# An antibody Fv against an EthD domain-containing protein

The starting design is an antibody Fv sitting on a mostly helical face of an EthD domain-containing protein from leotiomyceta. All structures and binding outcomes here are computed predictions, not assay measurements.

Target: MESQQLLALTICGYKKSDISEEDYRHYMTKVHAPLVAGLMEKYGFVSWNMTHNTSATRPEMAKLYDPQFANVADYDAIVQIVFKDVDDFVRMKADPHFMKSVTPDHEKFADTKRSKYVTHLREE

Starting design: VH: EVQLQQSGGELAKPGASVKMSCKSSGYTSTNYRVHWAKQAAGAGLEWIGYIIFFNGVTAYNAAFKGKATLAADKSSSTAYMAAAALTSEDSAVYYCARDDKNNDVYWGQGTTLTVSS VL: DVLMTQAPLTLPVSLGDQASISCRSSQALVDVSGITYLEWYLQKPGQSPALLIYKVSERHSGVPDRFSGSGSGTDFTLKISRVEAEDLGVYYCFQESADSSTFGGGTKLEIK

Modelled complex:
């Protein structure tokens, strides 16, 4: 808890099967991200970013292929959230806004049963 | 359908402690919090605190810090409230309420605590 | 902590009347993303409270449309357009935050 090192939570997510790639990206960037943004500031998170695998970008991975790269991940989006202390994230999850507005909103765009999560040390 | 079943009424002497329970059934999500509230006879509702069920995070009304302690047992889907150093002013009906992500709130039936010498 | 003051404390009505219940907070209920987590509960005689309104104005499932909530900042109102016998009881507002939550003092809706 007294570490000066930064931590990151990486969320590897999948879109719902019944929405388009473009609607997924639009919802995440224009609807969901603004819904969460105030919490990031309130709880003092360092930074966050979002990246998407799209029909335009997935072929770029094929250009990198060799037999060692055979296990290509198929996530639709990756979100990384950087914080100083995991307890800041725990406190954010206890906020009524997270529980009553953010969490239900995930069901509008994400297949949350497929999502993968890792907390890891952020190196320079 | 979610239902909350609270433990039975309690009769206690001043200075004693009590532990009451609130068992949730009918829905197995762990993404919820349990609030506790006090209602003395003829009085309104007074918020005691909450516990977030899956991680044990709590918050308390300042008036109840040191009086009440909240806990949760995920394996039995049961929340607990313990109260210590009881006085006659602690005599009341105590409610639990489950508050979850769907903006649904479910209340238990109440546990009556009577503290008398 | 935030204090919640309800008015009136007792509201006598005839069946079919419109009823209006006020809830005022000691400080603005400012929350992230413009959402205020304020709720209204009804406790009928001899029963546990039940949720009527959440997020200021959203009716809980099964609540008749004669109930409506409104307000912002420090001032919030619950209205009943035509009071029915099943609406009698004590109404509470409830503000919710990560650190602390508060019930209003209650408003008893009763027959004249």
């Amino acid at each position: 808890m007294e570490s000066q090192q930064l931590l990151a939570l990486t969320i590897c997510g999948y879109k719902k099967s019944d929405i388009s790639e473009e609607d997924y990206r639009h919802y995440m960037t224009k609807v969901h991200a603004p819904l969460v943004a105030g919490l990031m500031e309130k709880y003092g998170f360092v930074s966050w970013n979002m990246t998407h695998n799209t029909s335009a970008t997935r072929p770029e991975m094929a250009k990198l292929y060799d037999p060692q790269f055979a296990n290509v991940a198929d996530y639709d989006a990756i979100v990384q959230i950087v914080f100083k202390d995991v307890d800041d994230f725990v406190r954010m999850k206890a906020d009524p806004h997270f529980m009553k507005s953010v969490t239900p909103d995930h069901e509008k765009f994400a297949d949350t049963k497929r999502s993968k999560y890792v907390t890891h040390l952020r190196e320079e | 359908e979610v239902q909350l079943q609270q433990s039975g009424g309690e009769l206690a002497k001043p200075g004693a402690s009590v532990k009451m329970s609130c068992k949730s059934s009918g829905y197995t999500s762990t993404n919820y919090r349990v609030h506790w509230a006090k209602q003395a006879a003829g009085a309104g509702l007074e918020w005691i605190g909450y516990i977030i069920f899956f991680n044990g995070v709590t918050a308390y009304n300042a008036a109840f810090k040191g009086k009440a302690t909240l806990a949760a047992d995920k394996s039995s889907s049961t929340a607990y409230m313990a109260a210590a150093a009881l006085t006659s002013e602690d005599s009341a009906v105590y409610y639990c309420a489950r508050d979850d992500k769907n903006n649904d709130v479910y209340w238990g039936q109440g546990t009556t605590l009577t503290v008398s010498s | 902590d935030v204090l919640m003051t309800q008015a009136p404390l007792t509201l006598p009505v005839s069946l079919g009347d419109q009823a209006s219940i006020s809830c005022r907070s000691s400080q603005a209920l400012v929350d992230v993303s413009g959402i205020t987590y304020l709720e209204w509960y009804l406790q009928k005689p001899g029963q546990s409270p039940a949720l009527l309104i959440y997020k200021v104005s959203e009716r809980h499932s099964g609540v008749p449309d004669r109930f409506s909530g409104s307000g912002s900042g420090t001032d919030f109102t619950l209205k009943i357009s035509r009071v029915e016998a099943e609406d009698l009881g004590v109404y509470y507002c409830f503000q919710e935050s990560a650190d602390s939550s508060t019930f209003g003092g209650g408003t008893k809706l009763e027959i004249k």

Numbering runs sequentially along each chain. Heavy-chain R33 and I52 rest against target M99 and A94, while light-chain V32 and Y37 flank target H97. Heavy-chain D99 and light-chain E39 and E96 all form salt bridges with target K100.

## The heavy-chain loops

Trial 1, heavy-chain Y32D, D100W and N103R, is worth a look because it severely impairs predicted binding. The original residues only graze target M99 or K100, and the variant cannot be placed reliably. Added bulk and positive charge near that lysine may be responsible, but the changes cannot be separated.

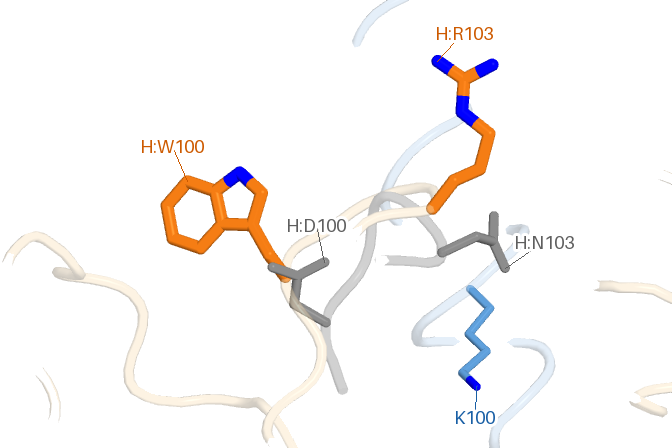
Heavy-chain N103R and D100W near target K100, with old side chains gray, new ones orange and target residues blue. These views use one predicted model apiece and draw its polar contacts as dashes; the description keeps to bonds found in a majority of the models.

In trial 2, heavy-chain V57Y likely makes a tighter binder. Valine hardly reaches target V90, whereas tyrosine lies against V90, R91 and A94. The ring presumably covers nonpolar surface, including the arginine's stem, that valine leaves exposed. This becomes the working design.

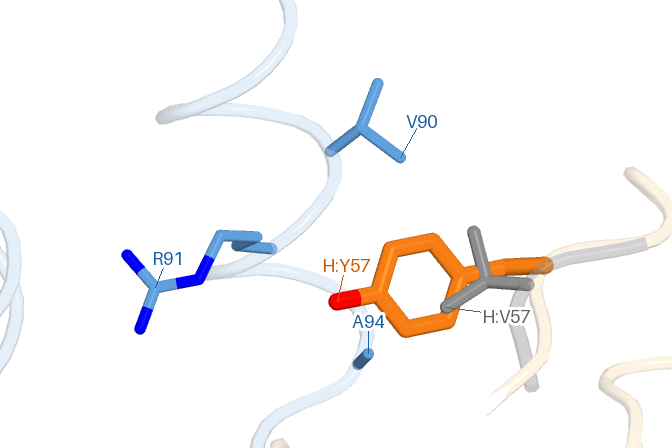
Heavy-chain V57Y with target V90, R91 and A94.

## Around target H97 and K100

Trial 3 makes light-chain V32L, Y37G and E96R, and predicted affinity is badly compromised. No reliable pose emerges. Glycine removes a ring that contacts target P96, H97, K100 and S101, and arginine puts a positive charge where glutamate paired with K100. Either could be costly, as could the larger leucine.

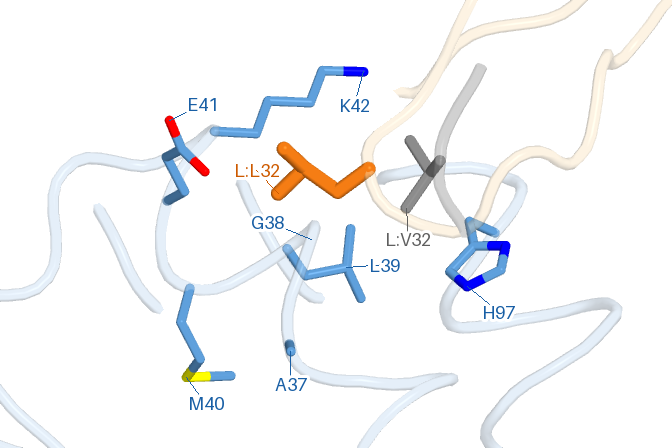
Light-chain V32L, laid onto the earlier design's pose, near target G38, L39 and H97.

Carrying light-chain Y37W and S97G, the trial 4 binder is expected to attach less firmly. Tryptophan still covers target P96, H97 and K100 but loses tyrosine's hydrogen bonds to H97 and S101, suggesting that the hydroxyl matters. Light-chain position 97 only brushes target P96 either way.

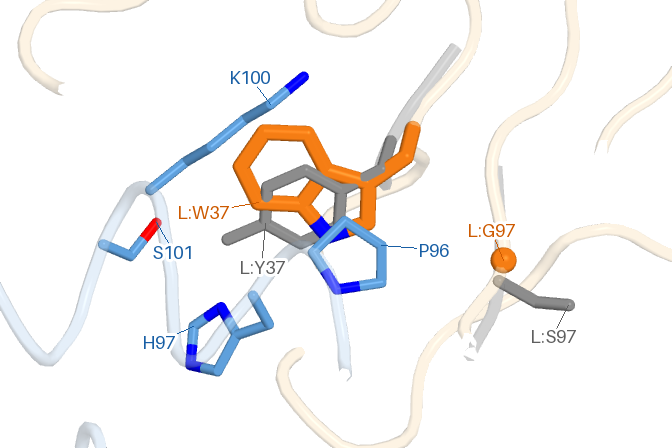
Light-chain Y37W and S97G with target P96, H97, K100 and S101.

With heavy-chain R33A and light-chain S33D in trial 5, the modelled interaction loses a great deal of strength. Alanine gives up arginine's hydrogen bond to the target A94 backbone and most of its contact with M99. Aspartate loses serine's bonds to the target P34 and L35 backbone, perhaps because it cannot donate to carbonyl oxygens.

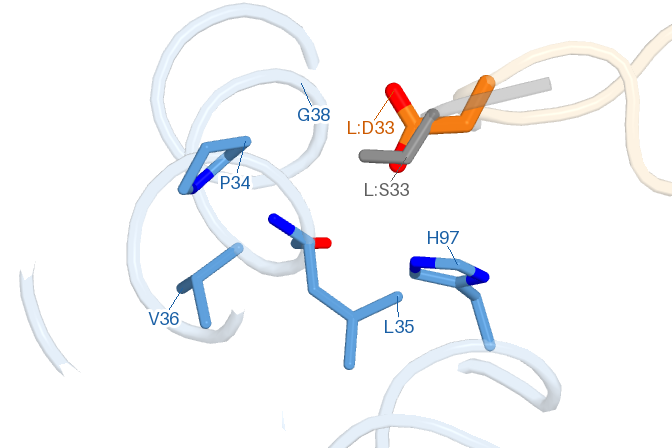
Light-chain S33D near target P34, L35 and H97.

For trial 6, light-chain V32H, Y37M and E39Y, predicted affinity is down. Histidine loses valine's contact with target G38, and the new tyrosine replaces a salt bridge to K100 with a hydrogen bond. Methionine, like tryptophan earlier, keeps the packing but misses the bonds to target H97 and S101. The working design stays as it is.

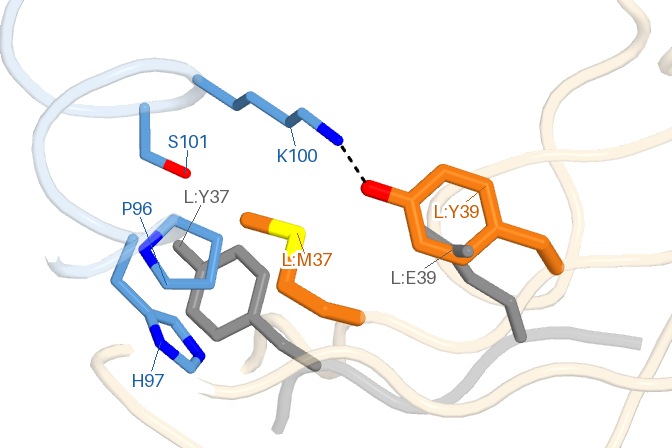
Light-chain Y37M and E39Y with target P96, H97, K100 and S101.

## Around target A94 and M99

Trial 7, heavy-chain I52M with light-chain A98V, deserves attention because it improves predicted binding. Flexible methionine keeps isoleucine's contact with target A94 and also reaches M99. Valine adds target R91 to alanine's contacts with A94 and D95. Fuller nonpolar packing plausibly outweighs the hydrogen bond that heavy-chain R33 loses, and both changes join the working design.

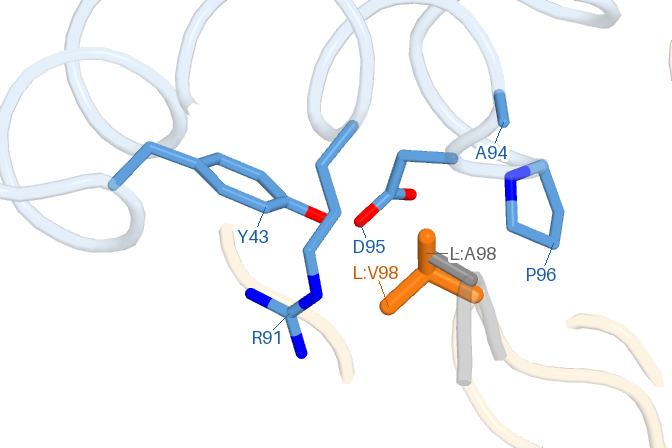
Light-chain A98V near target R91, A94 and D95.

Heavy-chain R33Y and Y57N, in trial 8, likely give a looser binder. Y33 looks comfortable: it bonds to the target A94 backbone, touches A94 and M99, and removes a positive charge near K100. N57, however, gives up the ring's packing across target V90, R91 and A94, making it the likelier culprit.

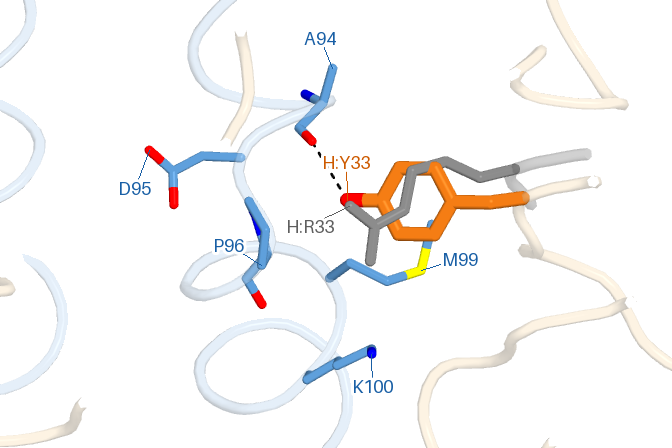
Heavy-chain R33Y near target A94, M99 and K100.

Trial 9 combines heavy-chain S29Y and K101Q with light-chain E96L, and predicted affinity is improved. Glutamine trades a salt bridge with target E107 for contact with M99, while heavy-chain position 29 has no steady contact before or after. Leucine packs against target P96 and K100 in place of glutamate's salt bridge.

Light-chain E39 also loses its bridge to target K100, but heavy-chain N103 and the backbone of heavy-chain D100 now hydrogen-bond to that residue. The lysine apparently does not need so many acidic partners. All three changes are carried forward.

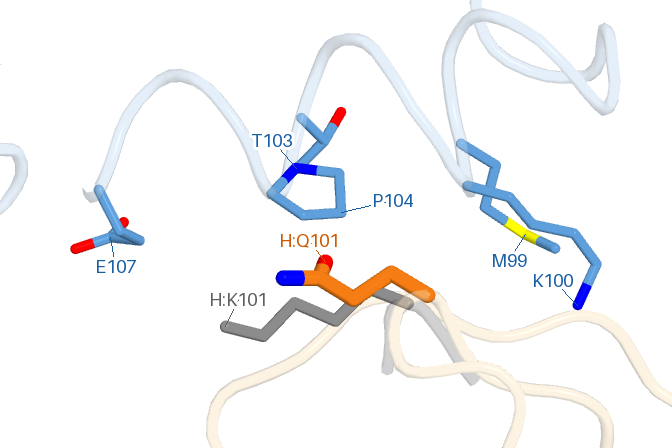
Heavy-chain K101Q near target M99, T103 and E107.

With heavy-chain R33H and M52F in trial 10, the binder should attach about as firmly, going by the prediction. Histidine reproduces arginine's contacts with target A94 and M99. Phenylalanine adds target K93, but heavy-chain Y50 loses A94, so gains and losses may cancel. Neither change is kept.

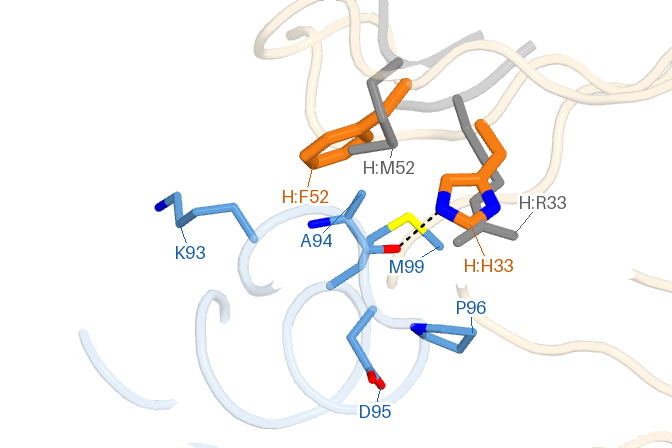
Heavy-chain R33H and M52F near target K93, A94 and M99.

The trial 11 variant, heavy-chain M52Y and Q101T, loses modelled strength against the working design. Tyrosine adds packing and a backbone hydrogen bond at target K93, and threonine touches T103 as well as M99. Heavy-chain N103 loses its bond to target K100, but light-chain E39 regains its bridge, so the contacts do not clearly explain the decline.

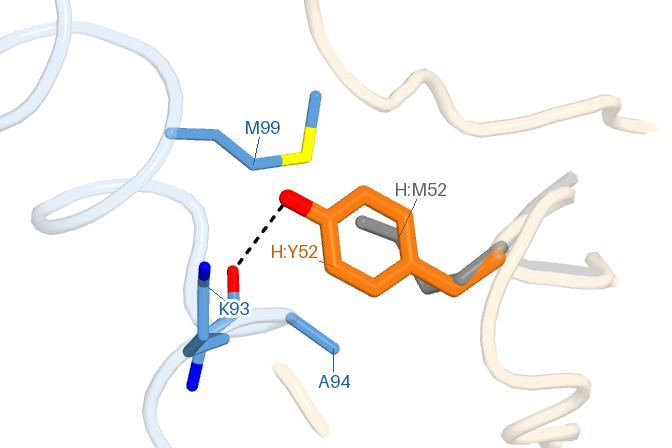
Heavy-chain M52Y with target K93, A94 and M99.

## CDR-L1, CDR-H1 and the neighboring loops

Trial 12 is light-chain S33N alone, and predicted affinity is essentially flat. The hydrogen bond moves from the backbone of target L35 to that of P34, with added packing on L35 and H97. One small polar donor seems as suitable as another, and serine stays.

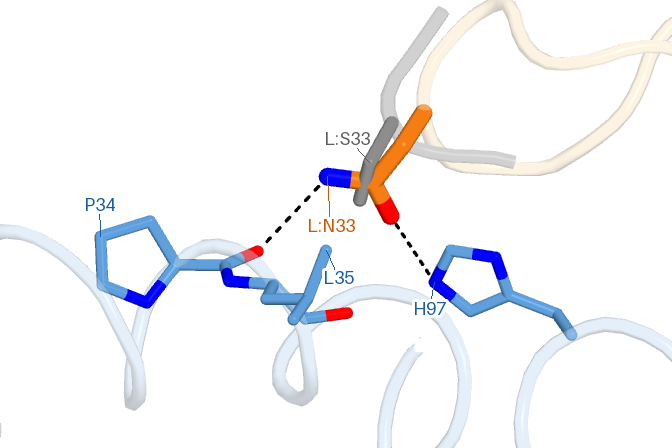
Light-chain S33N with target P34, L35 and H97.

Trial 13, heavy-chain Y57R with light-chain S33L and V98A, is worth examining because it impairs predicted binding. Arginine covers the same residues as tyrosine but brings like charge close to target R91. Leucine touches target L35 without serine's hydrogen bond, and alanine no longer reaches R91. Any of these could contribute.

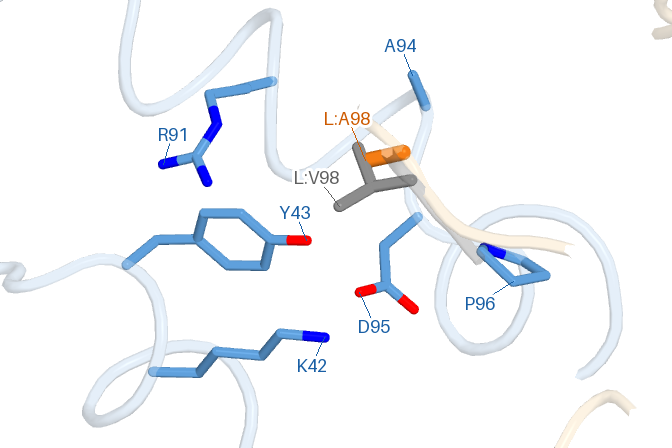
Light-chain V98A near target R91, A94 and D95.

In trial 14, heavy-chain Y32R likely loosens binding. Tyrosine only skims target M99, and arginine makes no steady contact. Across the interface, light-chain S33 loses its bond to the target L35 backbone. The direct contacts explain little, though the tyrosine may help shape its loop.

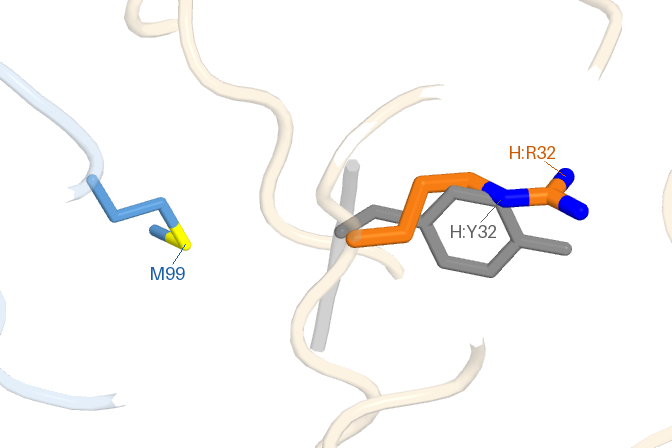
Heavy-chain Y32R near target M99.

Trial 15 makes heavy-chain Y50Q with light-chain S33R and V98T, and predicted affinity is about unaltered. Glutamine loses contact with target A94, while arginine bonds to the P34 backbone and packs on P34, L35 and H97. Threonine, similar in shape to valine, keeps its contacts and adds hydrogen bonds to target Y43 and D95. These may offset the losses, and the working design stands.

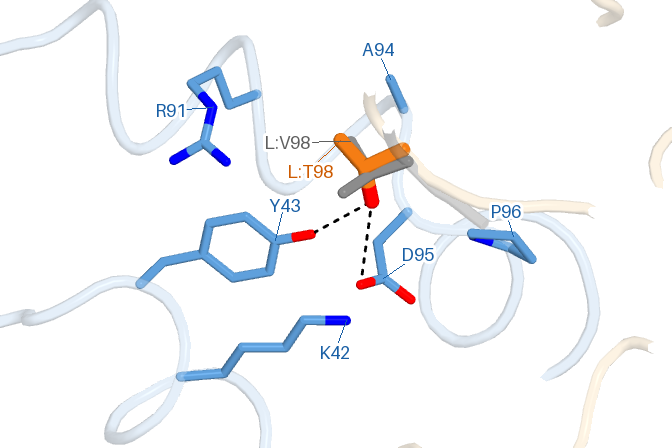
Light-chain V98T near target Y43, R91, A94 and D95.

Carrying heavy-chain N31D and R33Y, the trial 16 binder is predicted to attach more firmly. Y33 keeps arginine's backbone bond to target A94 and its contact with M99, and adds packing on A94. D31 only brushes target M99, but heavy-chain Y29 now packs against and hydrogen-bonds to target T112. Both changes are kept. Neither can take sole credit, though the result supports reading Y57N as the problem in trial 8.

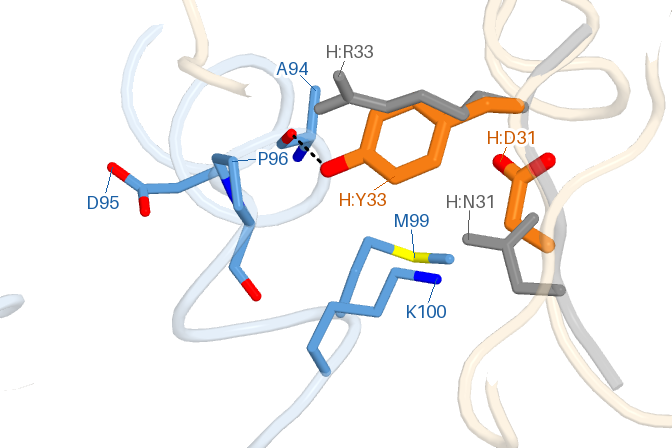
Heavy-chain R33Y and N31D near target A94, M99 and K100.

## What this target wants

The best design overall comes from trial 16, and is predicted to bind far better than the start, with a confidently modelled interface. It carries heavy-chain S29Y, N31D, R33Y, I52M, V57Y and K101Q, plus light-chain E96L and A98V.

Final design: VH: EVQLQQSGGELAKPGASVKMSCKSSGYTYTDYYVHWAKQAAGAGLEWIGYIMFFNGYTAYNAAFKGKATLAADKSSSTAYMAAAALTSEDSAVYYCARDDQNNDVYWGQGTTLTVSS VL: DVLMTQAPLTLPVSLGDQASISCRSSQALVDVSGITYLEWYLQKPGQSPALLIYKVSERHSGVPDRFSGSGSGTDFTLKISRVEAEDLGVYYCFQLSVDSSTFGGGTKLEIK

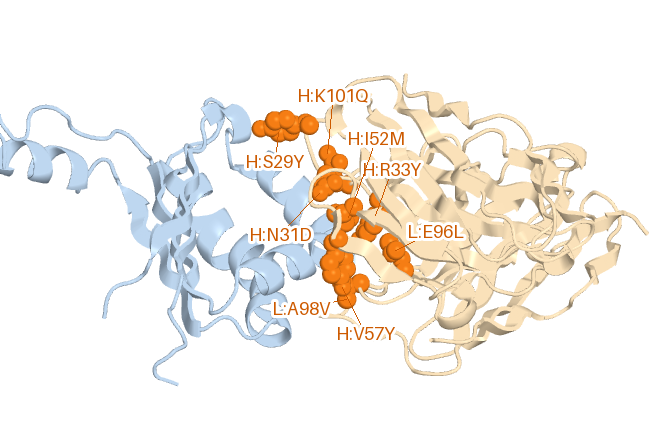
The whole final complex, with the target pale blue, the binder pale orange and side chains that differ from the start as orange spheres.

The predictions favor broad packing over target V90, R91, A94 and M99. The clearest case is tyrosine at heavy-chain 57, which helps as a single change. Alongside it, they favor methionine at heavy-chain 52, a valine-sized residue at light-chain 98, and a sizable hydrogen-bond donor such as tyrosine at heavy-chain 33.

Around target P96, H97 and K100, they favor light-chain Y37, which both packs and hydrogen-bonds, with light-chain V32 and L96 nearby. Target K100 appears well served by heavy-chain D99 and neutral polar partners. At the edges, light-chain 33 seems to want a donor for the target backbone, and heavy-chain Y29 reaches target T112 and K113.

The predictions discourage replacing heavy-chain Y32 or light-chain Y37, shrinking heavy-chain 33 or 57, placing aspartate at light-chain 33, and adding positive charge near target R91 or K100. Most of these warnings come from combined changes, so treat the individual assignments as inferences.